# Editing an antibody Fv against a Flavobacteriaceae sensor histidine kinase

The target is a sensor histidine kinase from Flavobacteriaceae, possibly a single domain: MSELQLKALRFQMNPHFVFNSLSAIQYYIGENNFEASETYLVKFSKLIRQFFELSKENEISLATEISVLNNYLEIEKLRFKEKLNFTINIDEKLDKESITIPTMLLQPILENAVNHGGVFNKMDNGLITLNFVNISPLAFKVEIIDDGVGFVNTKKGHTRKLNLQMF

The starting Fv, numbered sequentially along each chain: VH: EVQLVQSGAEVKKPGSSVKVSCKASGGFFSIAVINWVRQAPGQGLEWMGGIVLILDIANYAQKFQGRVTITADESTSTAYMELSSLRSEDTAVYFCAREFFLLMQGMDIWGQGTMVTVSS VL: QSVLTQPPSASGTPGLRVTISCSGSSSNIGSNLVNWYQHLPGTAPKLLIHSNNQRPSGVPDRFSGSKSGTSASLAISGLQSEDEADYYCAAEDDSTNAVVFGGGTKLTVL

The two are predicted to dock like this:
């Protein structure tokens, strides 16, 4: 039973995120910044436990998915040492506890946005914006916006939009 | 610096149990998998099981299922392996070894080994 | 009766190259990463190669690993007397959800 969940977790996890998180913890220990390393470790452990518990669910509440996205972004904010910031805007008309979505639908899209913004905005403050917008009683939209400033003037920020049906 | 320090050698009678400790120093205990590997005299390395500390889940080799229990104490950064119903063929050096959970990069830090001798 | 098959011994001449083979199946080497351990009797094993062909910090570049199909190989070039040791391949096995080792290869430097 647990072995199947462990395999599912290993399959779902982004290896870059895992490697980067462990490297950040190692960095703080090497700097004798044990408070930061402990904070990072606690947040990373919490997120891994969330992923493990969710790995057996086909659908979860929107509220639960947003909690996972928030916890992920808090970890990335620590890794980028305040060079990455984020905001999550949720239309008050959305009943996020009642709405369900496929498990981990939004997580890979957000990870992609962080990778583009973080890689290309290492010298400037980056912003990731998540907007959850009510369209109708049966539909809402998710926007994941990064302001990725590239290394050359040809790189622009990206917006990723998903229109989702409420069933 | 990360080290794994194991408890001292043990001499046991058949039918009894042994509990070997593995204390970690340095950070990273909670994100580790602590594996237990043994080597009987003249034999190769044999994996017994491991504990995924972040999830508190232990897995065991089928050969040892029912006889081995692997546990950990986060507050002391110590993992334990208990092997019950000991037989003479359980005479071996027992190692603990760390790997990082989800990195799949092998066991990079090993304890010094604990000799367990089972004789009447 | 190791799950992974290695020759029980190998030998080589200082300065030359030696290889150590490791044969498995689709459920272990065929589907999973291979690690190699160096073991000097009386000491703890040491991780020598991980992820088929990656060297941890501090491992000399004369050690290399490779994998093809269900088989893996460790190569040691510029062989030195200090390379006399037992060498083990290891991988996860998907059918048993366990780590499996080769039987070990005793390398002698002549």
């Amino acid at each position: 039973m647990s072995e199947l969940q462990l395999k599912a977790l290993r399959f779902q996890m982004n290896p870059h995120f895992v490697f980067n998180s462990l490297s950040a913890i190692q960095y703080y220990i090497g700097e004798n910044n044990f408070e930061a390393s402990e904070t990072y470790l606690v947040k990373f452990s919490k997120l891994i436990r969330q992923f493990f518990e969710l790995s057996k669910e086909n659908e979860i509440s929107l509220a639960t998915e947003i909690s996972v996205l928030n916890n992920y972004l808090e970890i990335e904010k620590l890794r980028f040492k305040e060079k990455l910031n984020f905001t999550i805007n949720i239309d008050e008309k959305l009943d996020k506890e009642s709405i369900t979505i496929p498990t981990m639908l939004l997580q890979p899209i957000l990870e992609n946005a962080v990778n583009h913004g973080g890689v290309f905005n290492k010298m400037d403050n980056g912003l990731i914006t998540l907007n959850f917008v009510n369209i109708s009683p049966l539909a809402f939209k998710v926007e994941i916006i990064d302001d990725g400033v590239g290394f050359v003037n040809t790189k622009k920020g990206h917006t990723r939009k998903l229109n989702l049906q409420m069933f | 610096e990360v080290q794994l320090v194991q408890s001292g050698a043990e001499v046991k009678k058949p039918g009894s149990s042994v509990k070997v400790s593995c204390k970690a120093s340095g950070g990273f205990f909670s994100i580790a998998v602590i594996n237990w590997v043994r080597q009987a005299p003249g034999q190769g390395l044999e994996w017994m099981g491991g504990i995924v500390l972040i999830l508190d889940i232990a897995n065991y080799a089928q050969k040892f299922q029912g006889r081995v229990t692997i546990t950990a104490d986060e507050s002391t950064s110590t993992a334990y392996m208990e092997l019950s119903s000991l037989r003479s063929e359980d005479t071996a050096v027992y190692f603990c070894a760390r790997e990082f959970f989800l990195l799949m990069q092998g066991m990079d830090i090993w304890g010094q080994g604990t000799m367990v001798t089972v004789s009447s | 009766q190791s799950v992974l098959t290695q020759p029980p011994s190998a030998s080589g001449t200082p300065g030359l190259r030696v290889t150590i083979s490791c044969s498995g199946s689709s459920s272990n080497i065929g589907s999973n990463l291979v690690n190699w351990y160096q073991h000097l009797p009386g000491t703890a094993p040491k991780l020598l190669i991980h992820s088929n062909n990656q060297r941890p910090s501090g491992v000399p570049d004369r050690f290399s690993g490779s994998k093809s199909g269900t088989s893996a190989s460790l190569a040691i070039s510029g062989l030195q007397s200090e390379d006399e040791a037992d060498y083990y391949c290891a991988a996860e096995d998907d059918s048993t959800n366990a780590v499996v080792f080769g039987g070990g290869t005793k390398l002698t430097v002549l």

All structures and outcomes here are computed predictions, with no experimental confirmation.

## 1. Heavy I54E/L55Q, light N97D

Carrying heavy I54E/L55Q and light N97D, the binder is predicted to bind far less readily than the starting design, which remains the current lead. In that design, heavy Ile54 packs against target Phe44, Ser45 and Ile48, with a backbone hydrogen bond to Arg49. Heavy Leu55 rests on target Arg49 and Phe52, while light Asn97 hydrogen-bonds to target Glu3 and Lys7. The mutant has no reliable pose, but polar side chains plausibly suit the largely hydrophobic patch under CDR-H2 poorly.

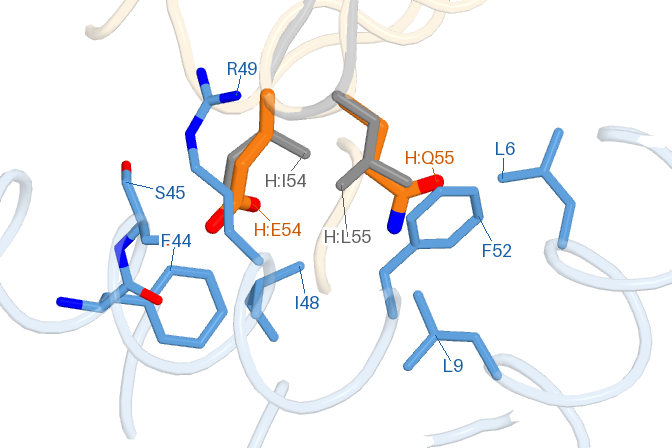
Heavy I54E/L55Q overlaid on the earlier pose near target Phe44, Ile48, Arg49 and Phe52, with old side chains gray, new ones orange and target residues blue. Only one of the repeated predictions is pictured each time, with dashes for its possible hydrogen bonds; the text follows the consensus of the predictions, so the two can differ.

## 2. Heavy F100I/L102I

If heavy F100I/L102I is made, predicted binding is far poorer. In the lead's CDR-H3, Phe100 contacts target Leu22, and Leu102 lies against target Arg10, Met13 and Val18. The mutant cannot be placed confidently. Both replacements are hydrophobic but branch close to the backbone, suggesting that shape matters at one or both sites.

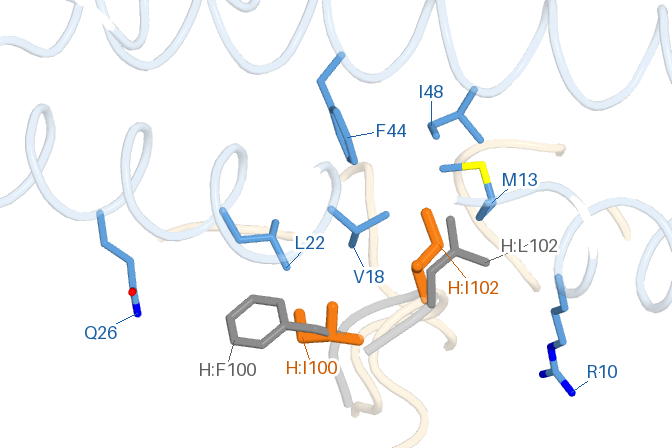
Heavy F100I/L102I with target Arg10, Met13, Val18 and Leu22.

## 3. Heavy I54S/N59K/F100H

With heavy I54S/N59K/F100H, the modelled grip is much worse, and the pose is uncertain. Serine and histidine bring polarity to the sites facing target Ile48 and Leu22, respectively. Lysine adds charge where heavy Asn59 only grazes target Glu3 and Leu6. Lost hydrophobic packing is a reasonable explanation, though no single edit can be blamed.

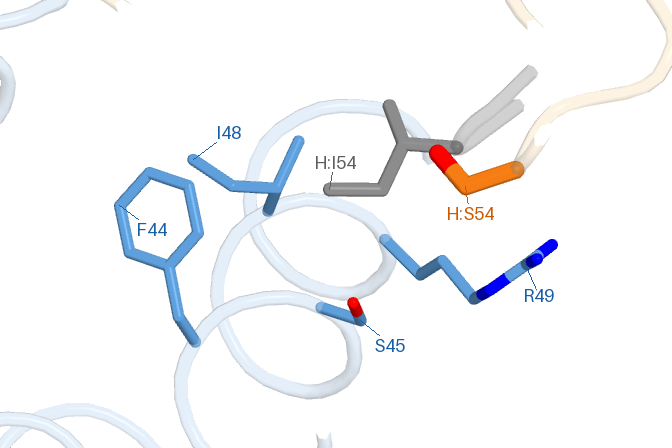
Heavy I54S overlaid on the earlier pose beside target Phe44, Ser45, Ile48 and Arg49.

## 4. Heavy F28L

Predicted binding strength for heavy F28L is far higher than for the current lead, which it replaces. In CDR-H1, Leu28 packs against target Ile25, Gln26 and Ile29, just as Phe28 does, so the contacts alone do not explain the gain. A smaller, more flexible side chain may settle against this helix more easily than a rigid ring.

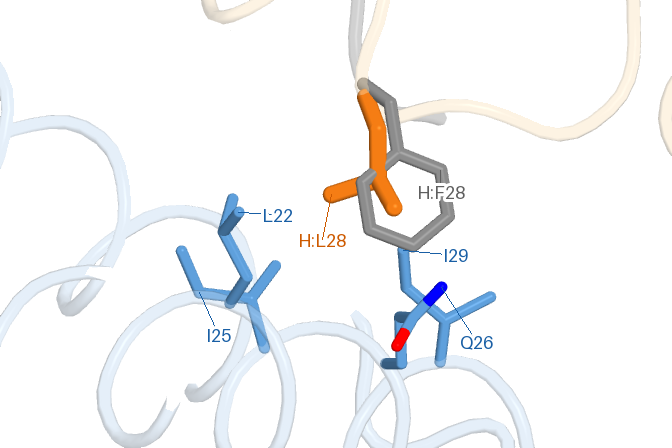
Heavy F28L with target Leu22, Ile25, Gln26 and Ile29.

## 5. Heavy G27R/I31L

For heavy G27R/I31L, we would expect stronger binding than the current lead's, and both edits are carried forward. Heavy Gly27 makes no consistent contact, whereas Arg27 reaches target Ile29 and Phe34, presumably using its long aliphatic stem. Heavy Leu31 keeps Ile31's contact with target Phe44 but trades Leu22 for Leu41, and heavy Leu28 loses target Ile25. Either the added reach or the repacking could account for the improvement.

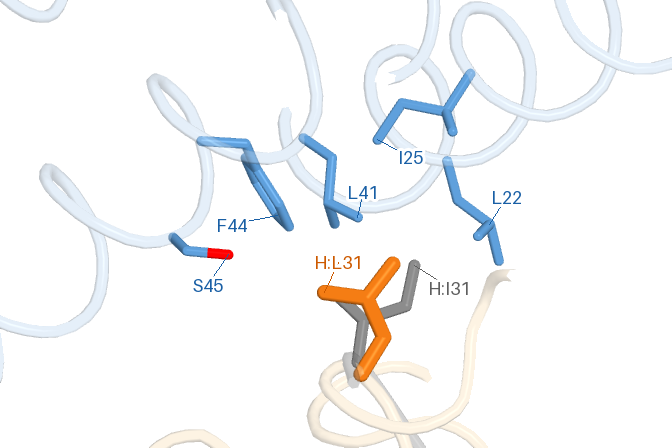
Heavy I31L with target Leu22, Leu41 and Phe44.

## 6. Heavy L28V/L102Y, light N97L

Heavy L28V/L102Y with light N97L gives a large loss in predicted affinity, and no dependable pose. Valine shortens the side chain touching target Gln26 and Ile29. Tyrosine may crowd the site that heavy Leu102 fills among target Leu9, Arg10, Met13 and Val18. Leucine cannot reproduce light Asn97's side-chain hydrogen bonding near target Glu3 and Lys7. Any of these could contribute.

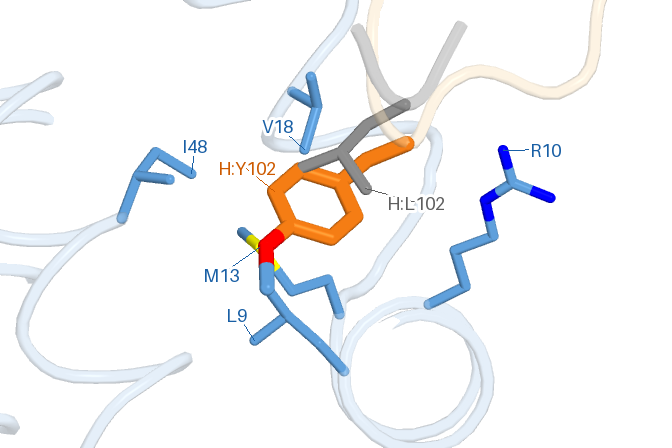
Heavy L102Y among target Leu9, Arg10, Met13, Val18 and Ile48.

## 7. Heavy R27V/L55G

Bearing heavy R27V/L55G, the binder is predicted to engage the target far less readily. Valine may be too short to reach target Ile29 and Phe34 as heavy Arg27 does, and glycine removes the side chain covering target Arg49 and Phe52. Packing probably suffers in both loops, although the mutant's placement is too uncertain to show it.

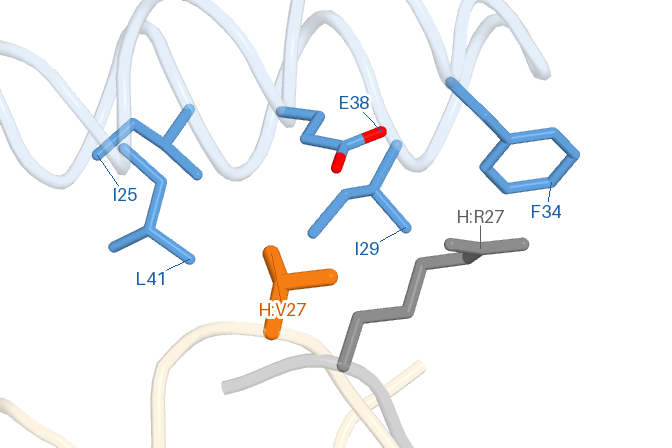
Heavy R27V with target Ile29, Phe34, Glu38 and Leu41.

## 8. Heavy I57Y/F100K

If heavy I57Y/F100K is introduced, binding is expected to be much poorer. Tyrosine adds bulk where heavy Ile57 meets target Ser2 and Phe52, and lysine puts charge where heavy Phe100 meets target Leu22. No trustworthy pose emerges. Isoleucine, histidine and lysine at heavy position 100 all accompany large predicted losses, hinting at a need for phenylalanine, but none is tested alone.

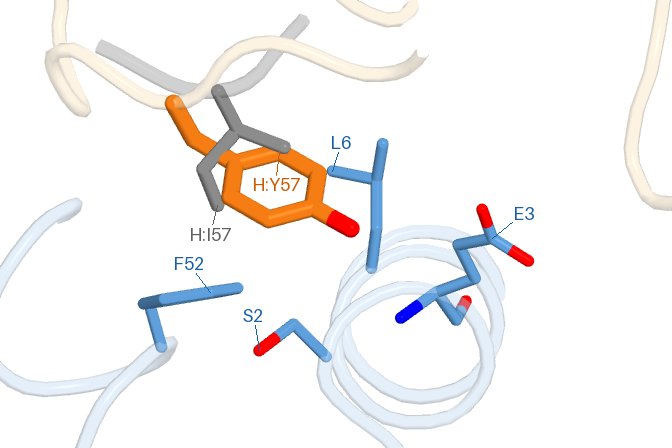
Heavy I57Y with target Ser2, Glu3, Leu6 and Phe52.

## 9. Heavy L55W

With heavy L55W, the predicted grip is far worse, and this edit alone is enough to leave the pose unresolved. Tryptophan could in principle stack on target Arg49 or Phe52, but it may be too large for the space heavy Leu55 occupies. The glutamine and glycine mutants, though confounded by other edits, also fit a preference for a medium-sized hydrophobic residue.

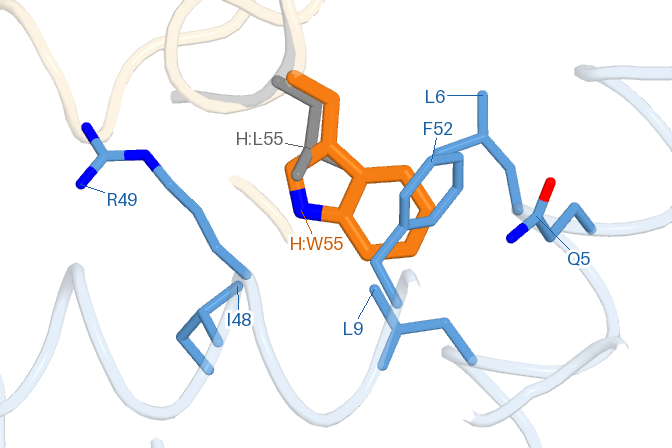
Heavy L55W overlaid on the earlier pose near target Ile48, Arg49 and Phe52.

## 10. Heavy L31N/V52G/I57T

Computed binding strength for heavy L31N/V52G/I57T is far below the current lead's. In the lead, heavy Leu31 packs against target Leu41 and Phe44, heavy Val52 brushes target Leu6, and heavy Ile57 contacts target Ser2 and Phe52. Each edit removes nonpolar surface, which may explain why the mutant finds no convincing pose.

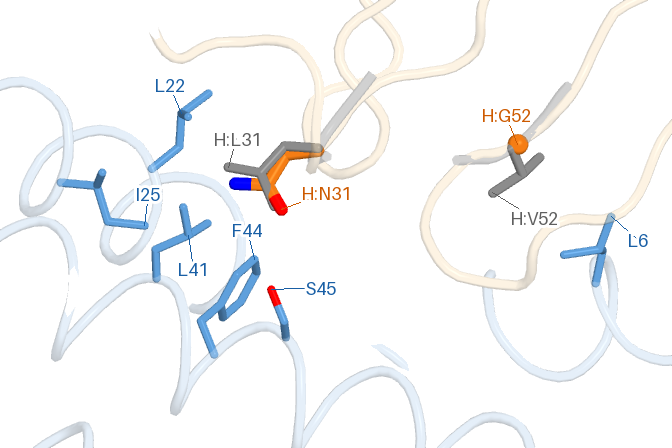
Heavy L31N/V52G overlaid on the earlier pose with target Leu6, Leu22, Leu41 and Phe44.

## 11. Heavy R27F/F101L

For heavy R27F/F101L, we would expect much weaker binding than the current lead's. Phenylalanine removes heavy Arg27's charge and flexibility beside target Ile29 and Phe34. Leucine may underfill the site where heavy Phe101 spans target Leu6, Leu9 and Ile48. With no reliable pose and two simultaneous edits, the cause remains open.

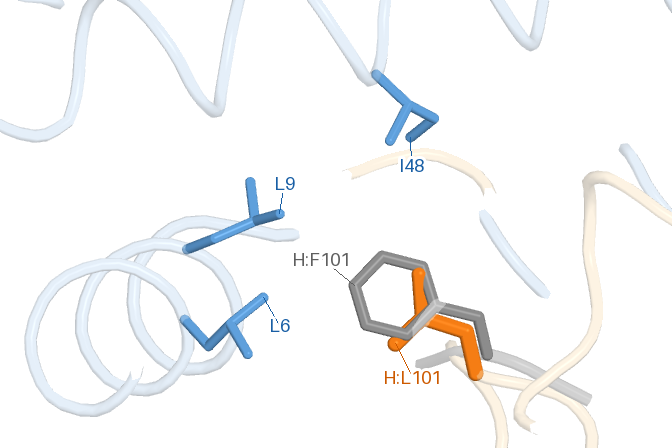
Heavy F101L overlaid on the earlier pose with target Leu6, Leu9 and Ile48.

## 12. Heavy G26N/V52I/I54V

Heavy G26N/V52I/I54V brings a gain in predicted affinity and becomes the current lead. Heavy position 26 makes no stable contact before or after. Heavy Ile52 packs against target Leu6, which Val52 only skims. Heavy Val54 retains the contacts with target Ser45 and Ile48 and the backbone hydrogen bond to Arg49, and now also packs against that arginine.

Elsewhere, heavy Leu28 regains target Ile25, heavy Leu31 regains target Leu22, and heavy Arg27 moves from target Ile29 and Phe34 to Leu41. Heavy Ile57 loses target Ser2. Small hydrophobic adjustments seem to reseat both loops, though the credit cannot be divided among the edits.

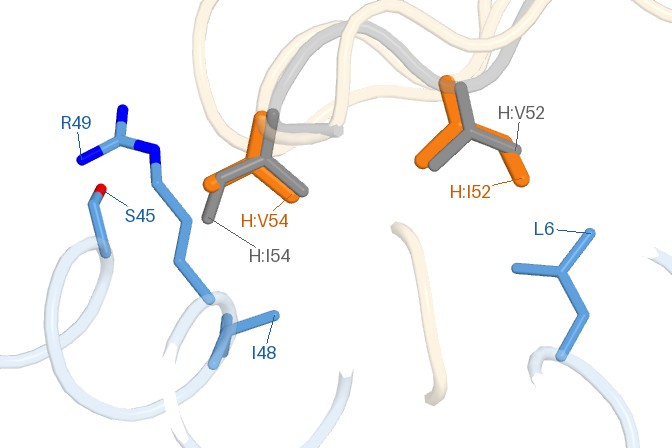
Heavy V52I/I54V with target Leu6, Ser45, Ile48 and Arg49.

## 13. Light N97D

Carrying light N97D, the binder is predicted to bind about as before, and the edit is not kept. In this lead, light Asn97 packs against target Glu3 without its earlier hydrogen bonds. Asp97 preserves that packing while bringing like charges together, apparently at little cost, perhaps because water screens them.

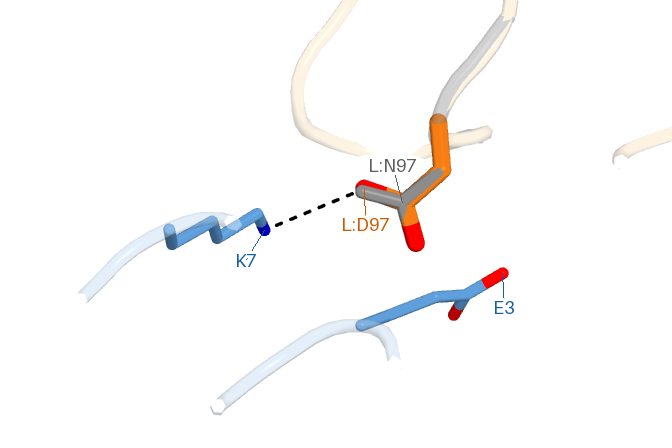
Light N97D with target Glu3 and Lys7.

## 14. Heavy I57G, light N97D

If heavy I57G and light N97D are combined, predicted binding is poorer. Heavy Gly57 gives up Ile57's contact with target Phe52 and merely grazes Met1. Heavy Leu55 picks up target Met1, while heavy Phe101 loses target Ile48. Light Asp97 hydrogen-bonds to the backbone of target Glu3, but that acidic residue now lies near light Glu92 and Asp94 as well as Asp97. Since light N97D alone is roughly neutral, the loss probably stems from heavy I57G, possibly compounded by repulsion.

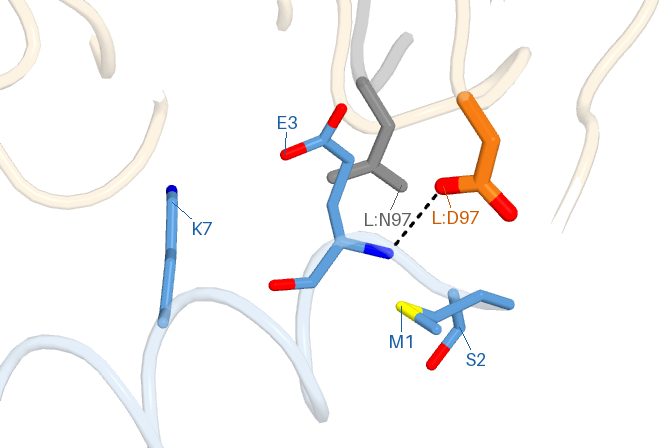
Light N97D with target Met1, Ser2, Glu3 and Lys7.

## What the predictions favor

The best design is mutant 12, carrying heavy G26N/G27R/F28L/I31L/V52I/I54V. It has a confidently modelled interface and far stronger predicted binding than the start.

Its sequence: VH: EVQLVQSGAEVKKPGSSVKVSCKASNRLFSLAVINWVRQAPGQGLEWMGGIILVLDIANYAQKFQGRVTITADESTSTAYMELSSLRSEDTAVYFCAREFFLLMQGMDIWGQGTMVTVSS VL: QSVLTQPPSASGTPGLRVTISCSGSSSNIGSNLVNWYQHLPGTAPKLLIHSNNQRPSGVPDRFSGSKSGTSASLAISGLQSEDEADYYCAAEDDSTNAVVFGGGTKLTVL

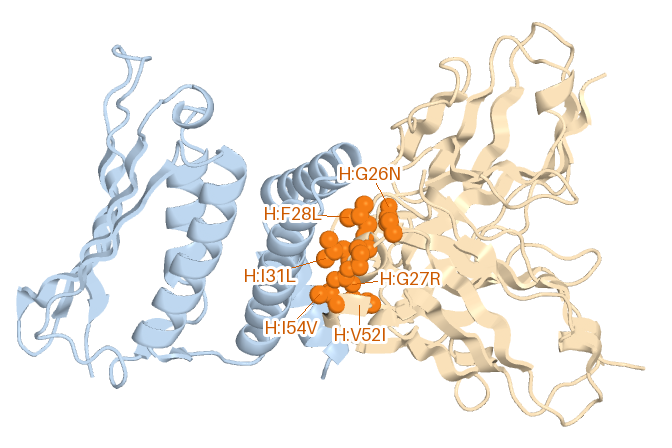
The final complex, with the target pale blue, the binder pale orange and side chains that differ from the start as orange spheres.

The predictions favor closely fitted hydrophobic side chains on the target's helices. In CDR-H1, heavy Leu28 covers target Ile25, Gln26 and Ile29, and heavy Leu31 covers target Leu22, Leu41 and Phe44. CDR-H2 suits aliphatic residues: Ile52 against target Leu6, Val54 against target Ser45, Ile48 and Arg49, and Leu55 and Ile57 against target Phe52. CDR-H3 retains Phe100, Phe101, Leu102 and Leu103 over target Leu6, Leu9, Met13, Val18, Phe19, Leu22 and Ile48, with heavy Met104 against target Arg10.

Charged residues fit where they have partners: in the final model, heavy Arg27 forms a salt bridge with target Glu38, and light Glu92 with target Arg10. Light position 97 accepts asparagine or aspartate.

The predictions disfavor tryptophan at heavy 55 and, less directly, glycine at heavy 57. Mutants with several edits also caution against polar residues at heavy 31, 54, 55 and 100, and against reshaping heavy 100 to 102.